# Side-chain choices in a minibinder for a bacterial CYTH domain-containing protein

Target, a bacterial CYTH domain-containing protein: MAIEIERKFLVAGDGWRAAVLSETRILQGYLANQATATVRARVAGERAYLTIKGPGNGLSRSEYEYPIPVADAEAMLRELAVSPPIEKTRHRVRVGDHVWDLDVFAGANAGLVMAEVELAAEDEVFARPDWLGEEVTGDPRYYNLSLARCPYLSW

Starting binder, 86 residues: GASKLNGPSSDDDEIYDEFTEENRQHLIKVLRVIIRRFKRHLRRLQDKLENEPLSEKERAEVKEQIEDIKYLIEHLQEILAKILAQ

Co-folded model of the target and the binder:
């Protein structure tokens, strides 16, 4: 039984740039976000996906993920998103024995930079790089859906 | 698992919009727009298969894309039908 444990931090400084393994532009948003069905589009680099969760009970948490053309995803996000789409560039950054997801936000959340590290256990020790700022794990203002609804620049 | 797809680091917990007739109609509109776009894409692929000189590999790839899009359209129509029945 694997438990997904993640710690989230603000980023202070740019020393992480030397340790970037890869980067991916991400544009994502909900086109509909209802209990009866959710429709989410996501552009990740040169690929895009449409994710649909239908009405259901338990097993029929019917989740369908389809690769779609990037141009269609971008058009749908522009035309149908229920809130401004999240715009960010995700960097994979090596720090010691871990690879961090470091997101540089753009658009309505411009100026926000956050880093996340996934741990195998709550007490797992991880290296703390010099660019690491305040920990914001569990602060709902920094959740992607919250940032879509109340963008950083509107705080 | 589906940790990357639905995990806290990649996707937040979903906080659903209010259950209102206005929001239901928006969902119906979204599904209809998406279905229309993929039906158009399906037609373009079918025309490509009939009208363009394709290698055997290219023909197989287009046929697979056609089947994938048909599957997508069918599932979207099923979801839409369930919503309309409510």
């Amino acid at each position: 039984m694997a438990i997904e444990i993640e710690r989230k931090f603000l980023v202070a400084g740019d020393g992480w740039r030397a340790a970037v393994l890869s980067e991916t532009r991400i544009l994502q948003g909900y086109l509909a976000n209802q209990a009866t069905a959710t429709v989410r589009a996501r552009v990740a680099g040169e690929r895009a996906y449409l994710t649909i969760k239908g009405p259901g009970n338990g097993l029929s948490r019917s989740e369908y993920e389809y690769p779609i053309p990037v141009a269609d995803a971008e058009a749908m996000l522009r035309e149908l998103a229920v809130s401004p789409p999240i715009e960010k560039t995700r960097h994979r950054v090596r720090v010691g024995d871990h690879v961090w997801d470091l997101d540089v936000f753009a658009g309505a959340n411009a100026g926000l930079v956050m880093a996340e590290v996934e741990l195998a256990a709550e007490d797992e020790v991880f290296a703390r790089p010099d660019w690491l700022g305040e920990e914001v794990t569990g602060d709902p203002r920094y959740y992607n859906l919250s940032l879509a609804r109340c963008p950083y620049l509107s705080w | 698992g589906a940790s990357k797809l639905n995990g806290p680091s990649s996707d937040d917990d979903e906080i659903y919009d209010e259950f209102t007739e206005e929001n239901r109609q928006h969902l119906i509109k979204v599904l209809r727009v998406i279905i229309r776009r993929f039906k158009r894409h399906l037609r373009r692929l079918q025309d490509k298969l009939e009208n363009e000189p394709l290698s055997e590999k290219e023909r197989a790839e287009v046929k697979e894309q056609i089947e994938d899009i048909k599957y997508l359209i069918e599932h979207l129509q099923e979801i839409l039908a369930k919503i309309l029945a409510q």

The binder meets the target with a long N-terminal loop and two helices. The loop runs past target Asn33, Gln34 and Arg149. Helix 1 covers a hydrophobic patch formed by target Leu31, Leu50, Met76 and Leu80, while helix 2 lies against target strand residues Ile52, Tyr64 and Tyr66.

All structures and binding effects described here are computed predictions rather than experimental findings. Each round makes substitutions in the binder and is compared with the running best, initially the starting design.

## 1. Pro8→Asp / Glu14→Leu

With Pro8→Asp / Glu14→Leu, predicted binding is essentially unchanged. In the loop, Pro8 only grazes target Glu6, whereas Asp8, in a shifted pose, forms salt bridges with target Arg42, Lys88 and Arg90 and a hydrogen bond to Asn144. Leu14, however, loses the glutamate's salt bridge to target Lys53. Gain and loss may cancel, or neither may matter much. The pair is not kept.

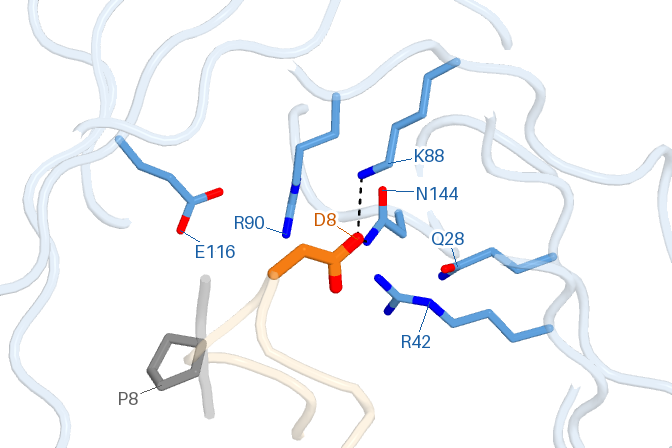
Pro8→Asp near target Arg42, Lys88, Arg90 and Asn144, with the old side chain gray, the new one orange and target residues blue. Throughout, dashed lines are the polar contacts of just the one model drawn; the description keeps to bonds found in a majority of the models.

## 2. Ser3→Arg

Ser3→Arg ranks level with the running best and is set aside. The pose shifts, and this loop residue trades contact with target Glu4 for a salt bridge to target Glu65. An ion pair so near a chain end may be too mobile to add much.

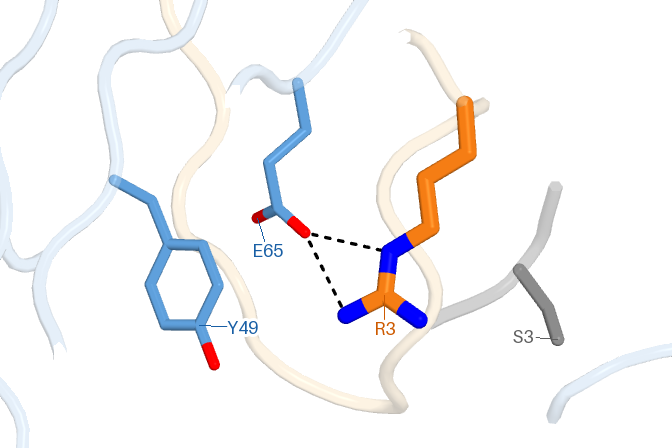
Ser3→Arg with target Tyr49 and Glu65.

## 3. Ser9→Tyr

The calculation is indifferent to Ser9→Tyr. Serine brushes target Glu6, while the larger tyrosine reaches from the loop to rest against target Arg40. Aromatic rings can pair well with arginine, but no benefit shows here, and Ser9 stays.

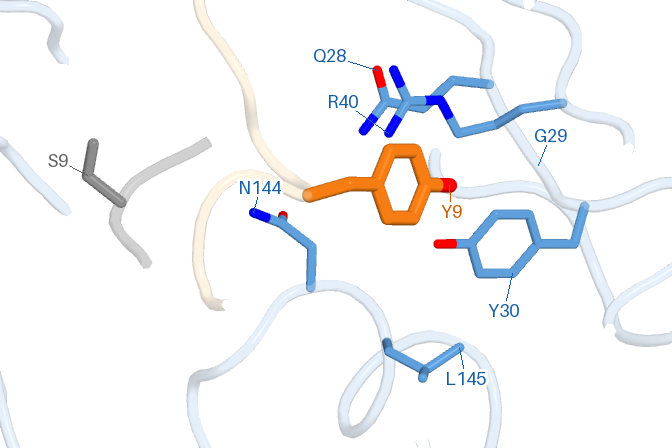
Ser9→Tyr with target Tyr30, Arg40 and Asn144.

## 4. Asn6→Leu

Asn6→Leu leaves predicted binding about the same and is not retained. Neither loop residue holds a lasting contact with the target, so the added hydrophobic surface appears to find no partner.

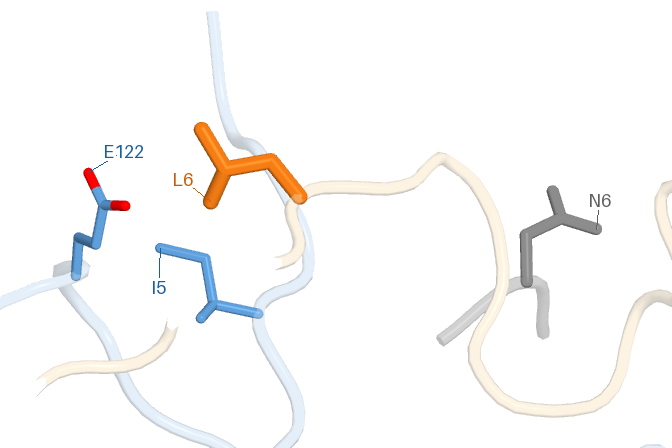
Asn6→Leu with target Ile5 and Glu122.

## 5. Ser9→Lys

Ser9→Lys comes out even in the prediction. Lysine replaces the faint contact with target Glu6 by a salt bridge to target Glu118, and binder Ile79 settles against target Pro55. Neither an aromatic nor a positive side chain improves on serine here, so the starting design remains the running best.

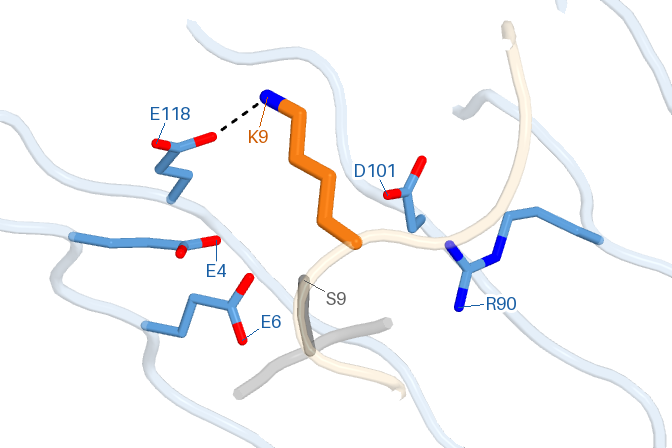
Ser9→Lys with target Glu4, Glu6 and Glu118.

## 6. Tyr16→Asn / Asp17→Asn

Tyr16→Asn / Asp17→Asn ranks worse and is dropped. In the running best, Tyr16 lies along target Asn33, Gln34, Ala35 and Thr38. Its loop neighbor Asp17 makes a backbone-to-backbone hydrogen bond with target Asn33 and a salt bridge with target Arg149.

The variant cannot be placed reliably on the target, so its contacts are unknown. Removing both the ring and the negative charge plausibly loosens an anchor for the loop, but neither substitution can be blamed alone.

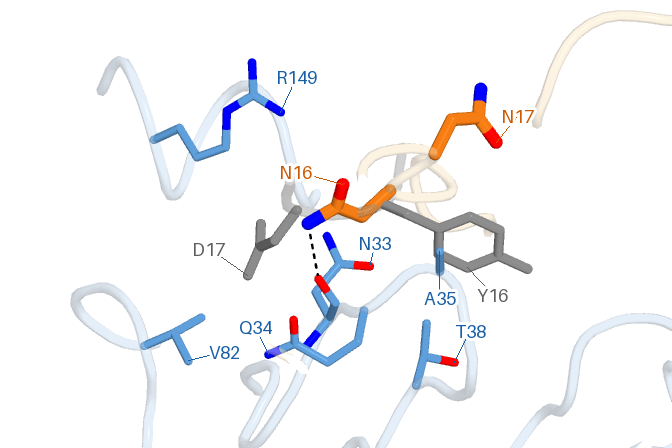
Tyr16→Asn / Asp17→Asn with target Asn33, Gln34, Ala35 and Arg149.

## 7. Ser10→His

Predicted binding is unchanged by Ser10→His, which is not adopted. The serine's backbone hydrogen bond to target Asn144 disappears as the pose shifts, and histidine merely skims target Glu4. That bond seems dispensable for the loop.

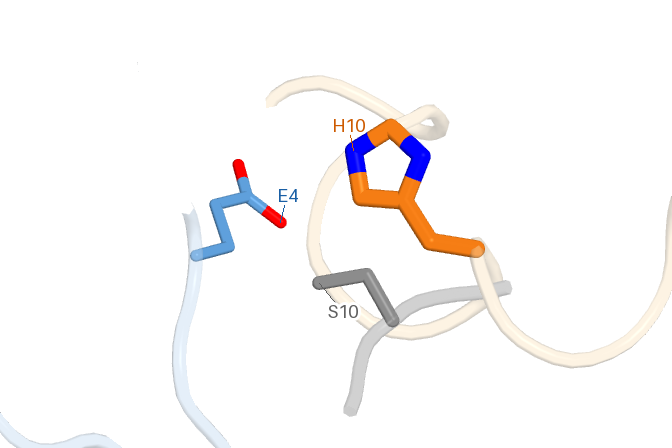
Ser10→His with target Glu4.

## 8. Ile79→Leu

Ile79→Leu comes out ahead in the prediction and becomes the running best. On helix 2, isoleucine lightly contacts target Ala37, Ile52 and Pro55; leucine is similarly light against target Thr36, Ala37 and Pro55. The pose shifts, bringing binder Leu72 against target Tyr64 and binder His75 against target Leu59, while binder Ile34 leaves target Met76.

Leucine branches farther from the backbone and generally suits a helix better. The gain may therefore reflect how the helix sits, since the residue's own contacts explain little.

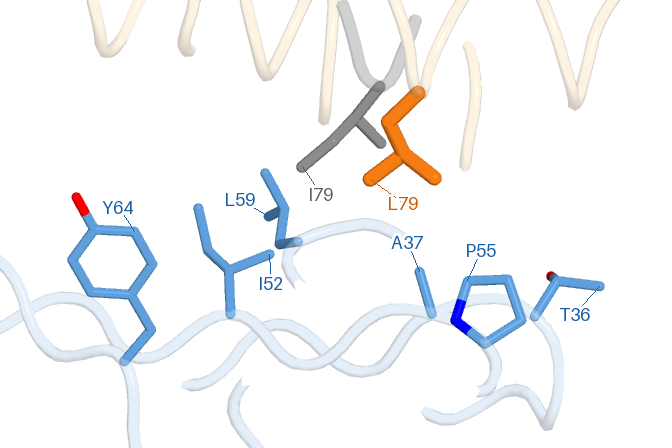
Ile79→Leu with target Thr36, Ala37, Ile52 and Pro55.

## 9. Ile83→Ala

With Ile83→Ala, predicted binding is greatly improved, and the substitution joins Leu79 in the running best. Near the end of helix 2, isoleucine has no stable target contact, and alanine only just reaches target Thr36.

The larger changes lie elsewhere in the shifted pose. Target Thr36 now meets binder Leu27 and hydrogen-bonds to binder Gln86, and binder Ile34 regains target Met76. Binder Asp11, Asp13 and His75 lose their contacts with target Tyr143, Lys53 and Leu59, respectively. A reasonable inference is that the smaller side chain lets the helices settle around target Thr36.

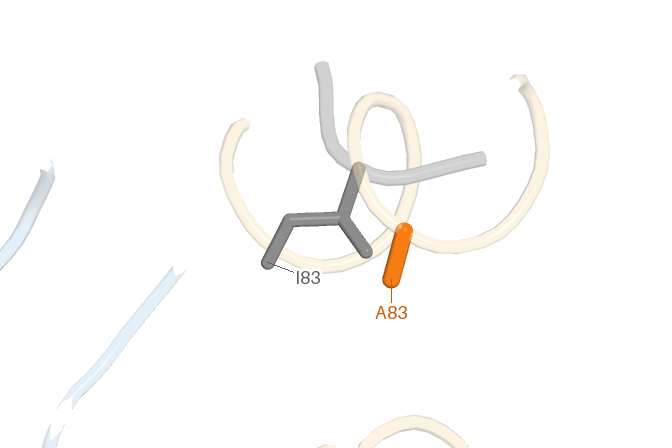
Ile83→Ala, with no target residue near enough to be drawn.

## 10. Tyr16→Leu / Ile34→Ala

The calculation favors Tyr16→Leu / Ile34→Ala, and both are carried forward. Leu16 preserves the tyrosine's contacts with target Asn33, Gln34 and Ala35, so a ring appears unnecessary there. On helix 1, Ala34 gives up the isoleucine's packing against target Leu50 and Met76, keeping only slight contact with the latter.

As the pose adjusts, binder His26 meets target Val82, binder Arg37 and Phe38 close on target Asp72, and binder Val30 leaves target Val39. Less bulk may let helix 1 seat differently, though the credit cannot be divided between the substitutions.

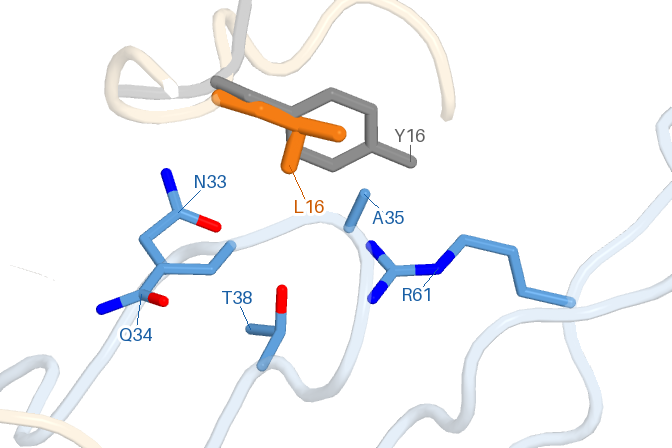
Tyr16→Leu with target Asn33, Gln34 and Ala35.

## 11. Ser10→Tyr

Ser10→Tyr ranks alongside the running best and is not kept. Neither side chain engages the target steadily. Contacts appear elsewhere, between binder Asp13 and target Tyr143 and between binder Leu72 and target Leu50, without evident benefit.

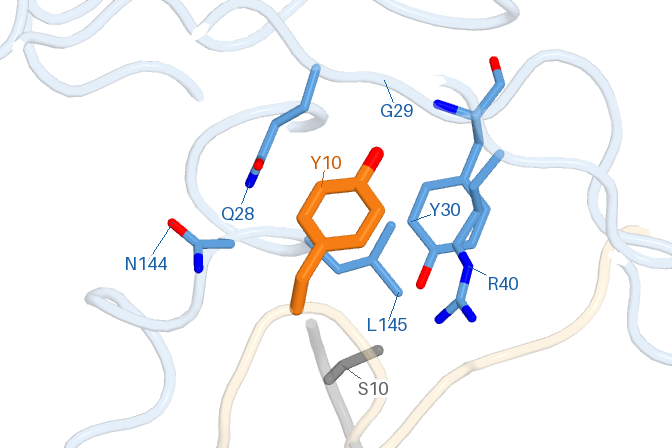
Ser10→Tyr with target Tyr30, Arg40 and Asn144.

## 12. Ser3→Asn / Tyr71→Phe

For Ser3→Asn / Tyr71→Phe, predicted binding holds steady, and neither is retained. Asn3 loses the serine's marginal contacts with target Ile3 and Glu122. On helix 2, Phe71 leans on target Tyr66 as tyrosine does, suggesting that the hydroxyl contributes little.

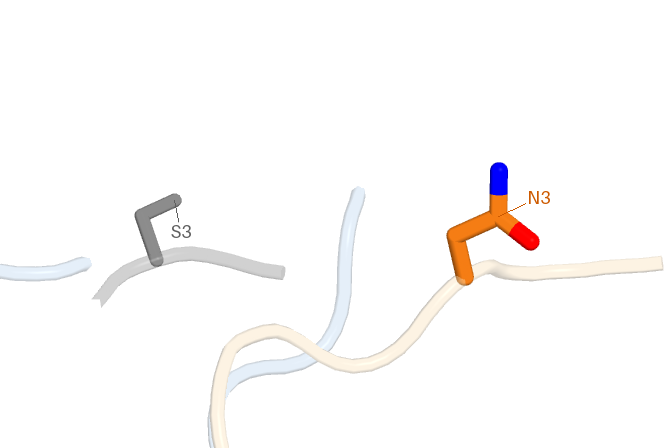
Ser3→Asn, with no target residue within drawing range.

## 13. His41→Tyr

His41→Tyr is neither favored nor disfavored by the calculation, so histidine stays. Either ring on helix 1 sits against target Pro69. The shifted pose brings binder Leu72 to target Leu50 but separates binder Glu14 from target Tyr30 and Leu145, possibly an even trade.

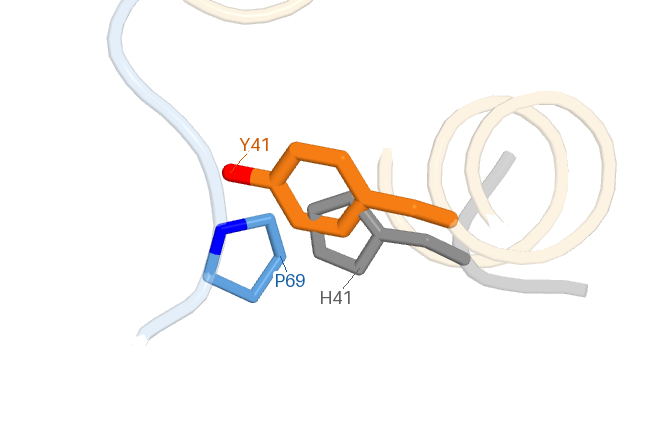
His41→Tyr with target Pro69.

## 14. Leu16→Glu / His41→Tyr

Leu16→Glu / His41→Tyr ranks about the same as the running best and is set aside. Glu16 loses target Asn33 but keeps Gln34 and Ala35 and adds a salt bridge to target Arg61. Tyr41 again meets target Pro69. With the pose shifted, binder Glu14 loses target Tyr30, and binder Ile15 its backbone hydrogen bond to target Arg149. Glutamate's methylene groups may supply part of leucine's packing.

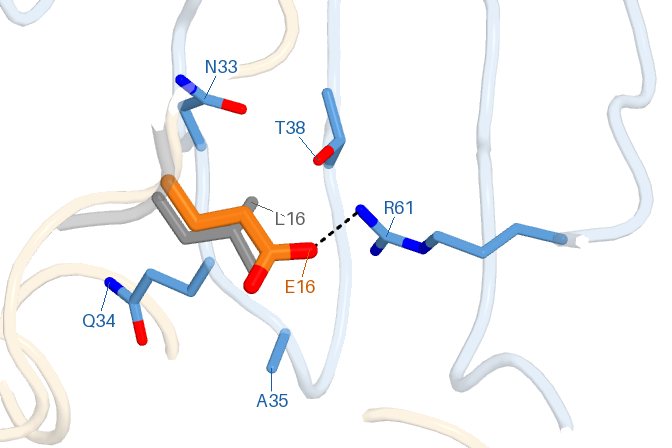
Leu16→Glu with target Gln34, Ala35 and Arg61.

## 15. Glu14→Gln

Glu14→Gln leaves predicted binding unchanged and is not adopted. Glutamate hydrogen-bonds to target Tyr30, lies against it and Leu145, and pairs with target Lys53. Glutamine, in a shifted pose, sustains none of this. The contacts do not explain the tie, a reminder that a well-connected residue can still be replaceable.

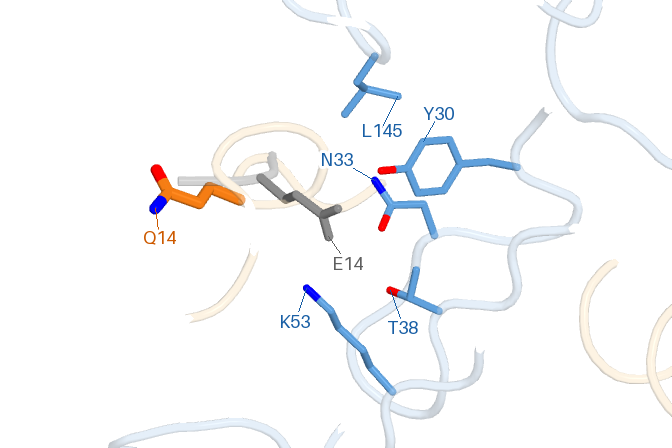
Glu14→Gln with target Tyr30, Lys53 and Leu145.

## 16. Pro8→Gly / Ile15→Glu

Pro8→Gly / Ile15→Glu comes out level in the prediction, and the running best stands. Position 8 has no persistent target contact before or after. Glu15 keeps the isoleucine's backbone hydrogen bonds to target Asn33 and Arg149, which probably explains why such a different side chain is tolerated.

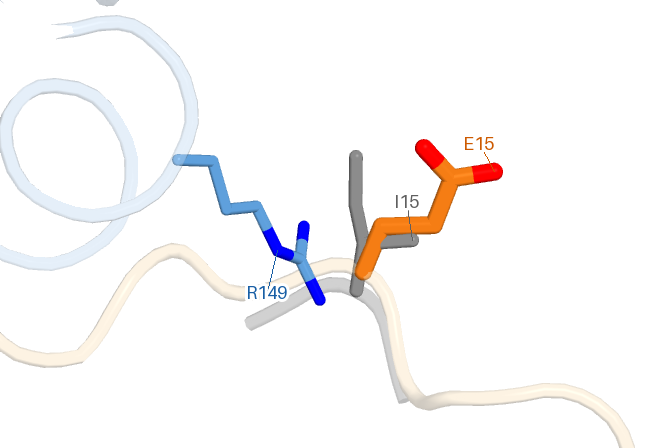
Ile15→Glu with target Arg149.

## 17. Tyr71→Asp

Tyr71→Asp ranks no better or worse and is not kept. The short, charged aspartate hardly reaches target Tyr66, where the ring had rested. In the shifted pose, binder Ala2 meets target Tyr64 and binder Leu72 meets target Leu50, while binder Ile15 loses its backbone bond to target Arg149. Either the aromatic contact is minor or the rearrangement compensates.

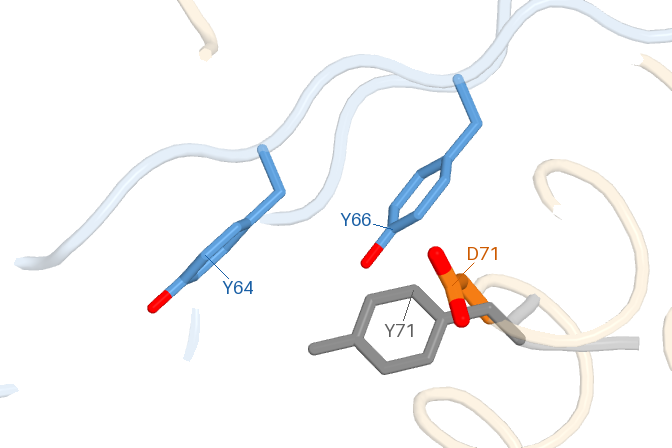
Tyr71→Asp with target Tyr64 and Tyr66.

## What the predictions favor

The overall best is the round 10 design, carrying Tyr16→Leu / Ile34→Ala / Ile79→Leu / Ile83→Ala. Its predicted binding is far better than that of the start, and its interface is modelled with confidence.

Final binder: GASKLNGPSSDDDEILDEFTEENRQHLIKVLRVAIRRFKRHLRRLQDKLENEPLSEKERAEVKEQIEDIKYLIEHLQELLAKALAQ

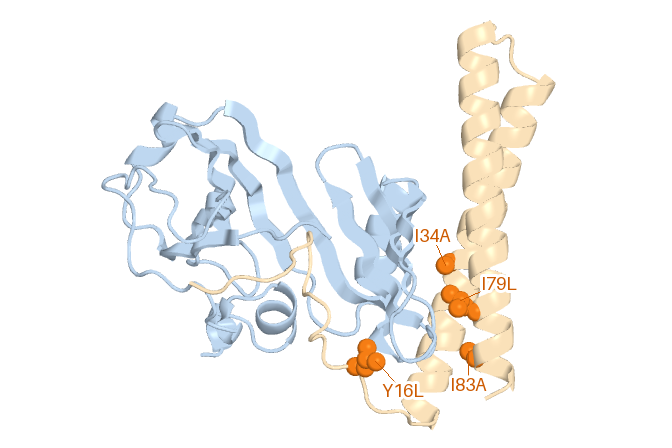
The final complex, with the target pale blue, the binder pale orange and side chains that differ from the start as orange spheres.

In the binder's loop, the predictions favor an anchor at positions 15 to 17: backbone hydrogen bonds to target Asn33, a side chain at 16 long enough to lie along target Gln34 and Ala35, and Asp17 facing target Arg149. Placing asparagine at both 16 and 17 is the change to avoid. New salt bridges earlier in the loop bring no predicted gain.

On helix 1, the modelled interface rests on hydrophobic Leu27, Val30, Val33 and Phe38, with His26 hydrogen-bonding to the target backbone and Arg37 pairing with target Asp72. On helix 2, Leu72, His75 and Leu76 cover target Ile52, Tyr64 and Tyr66. These roles are inferred from contacts alone, while binder positions 41 and 71 tolerate the substitutions tried.

Beside these contacts, the calculation favors modest bulk: leucine at 79 near target Ala37, alanine at 34 when accompanied by Leu16, and above all alanine instead of isoleucine at 83, next to target Thr36.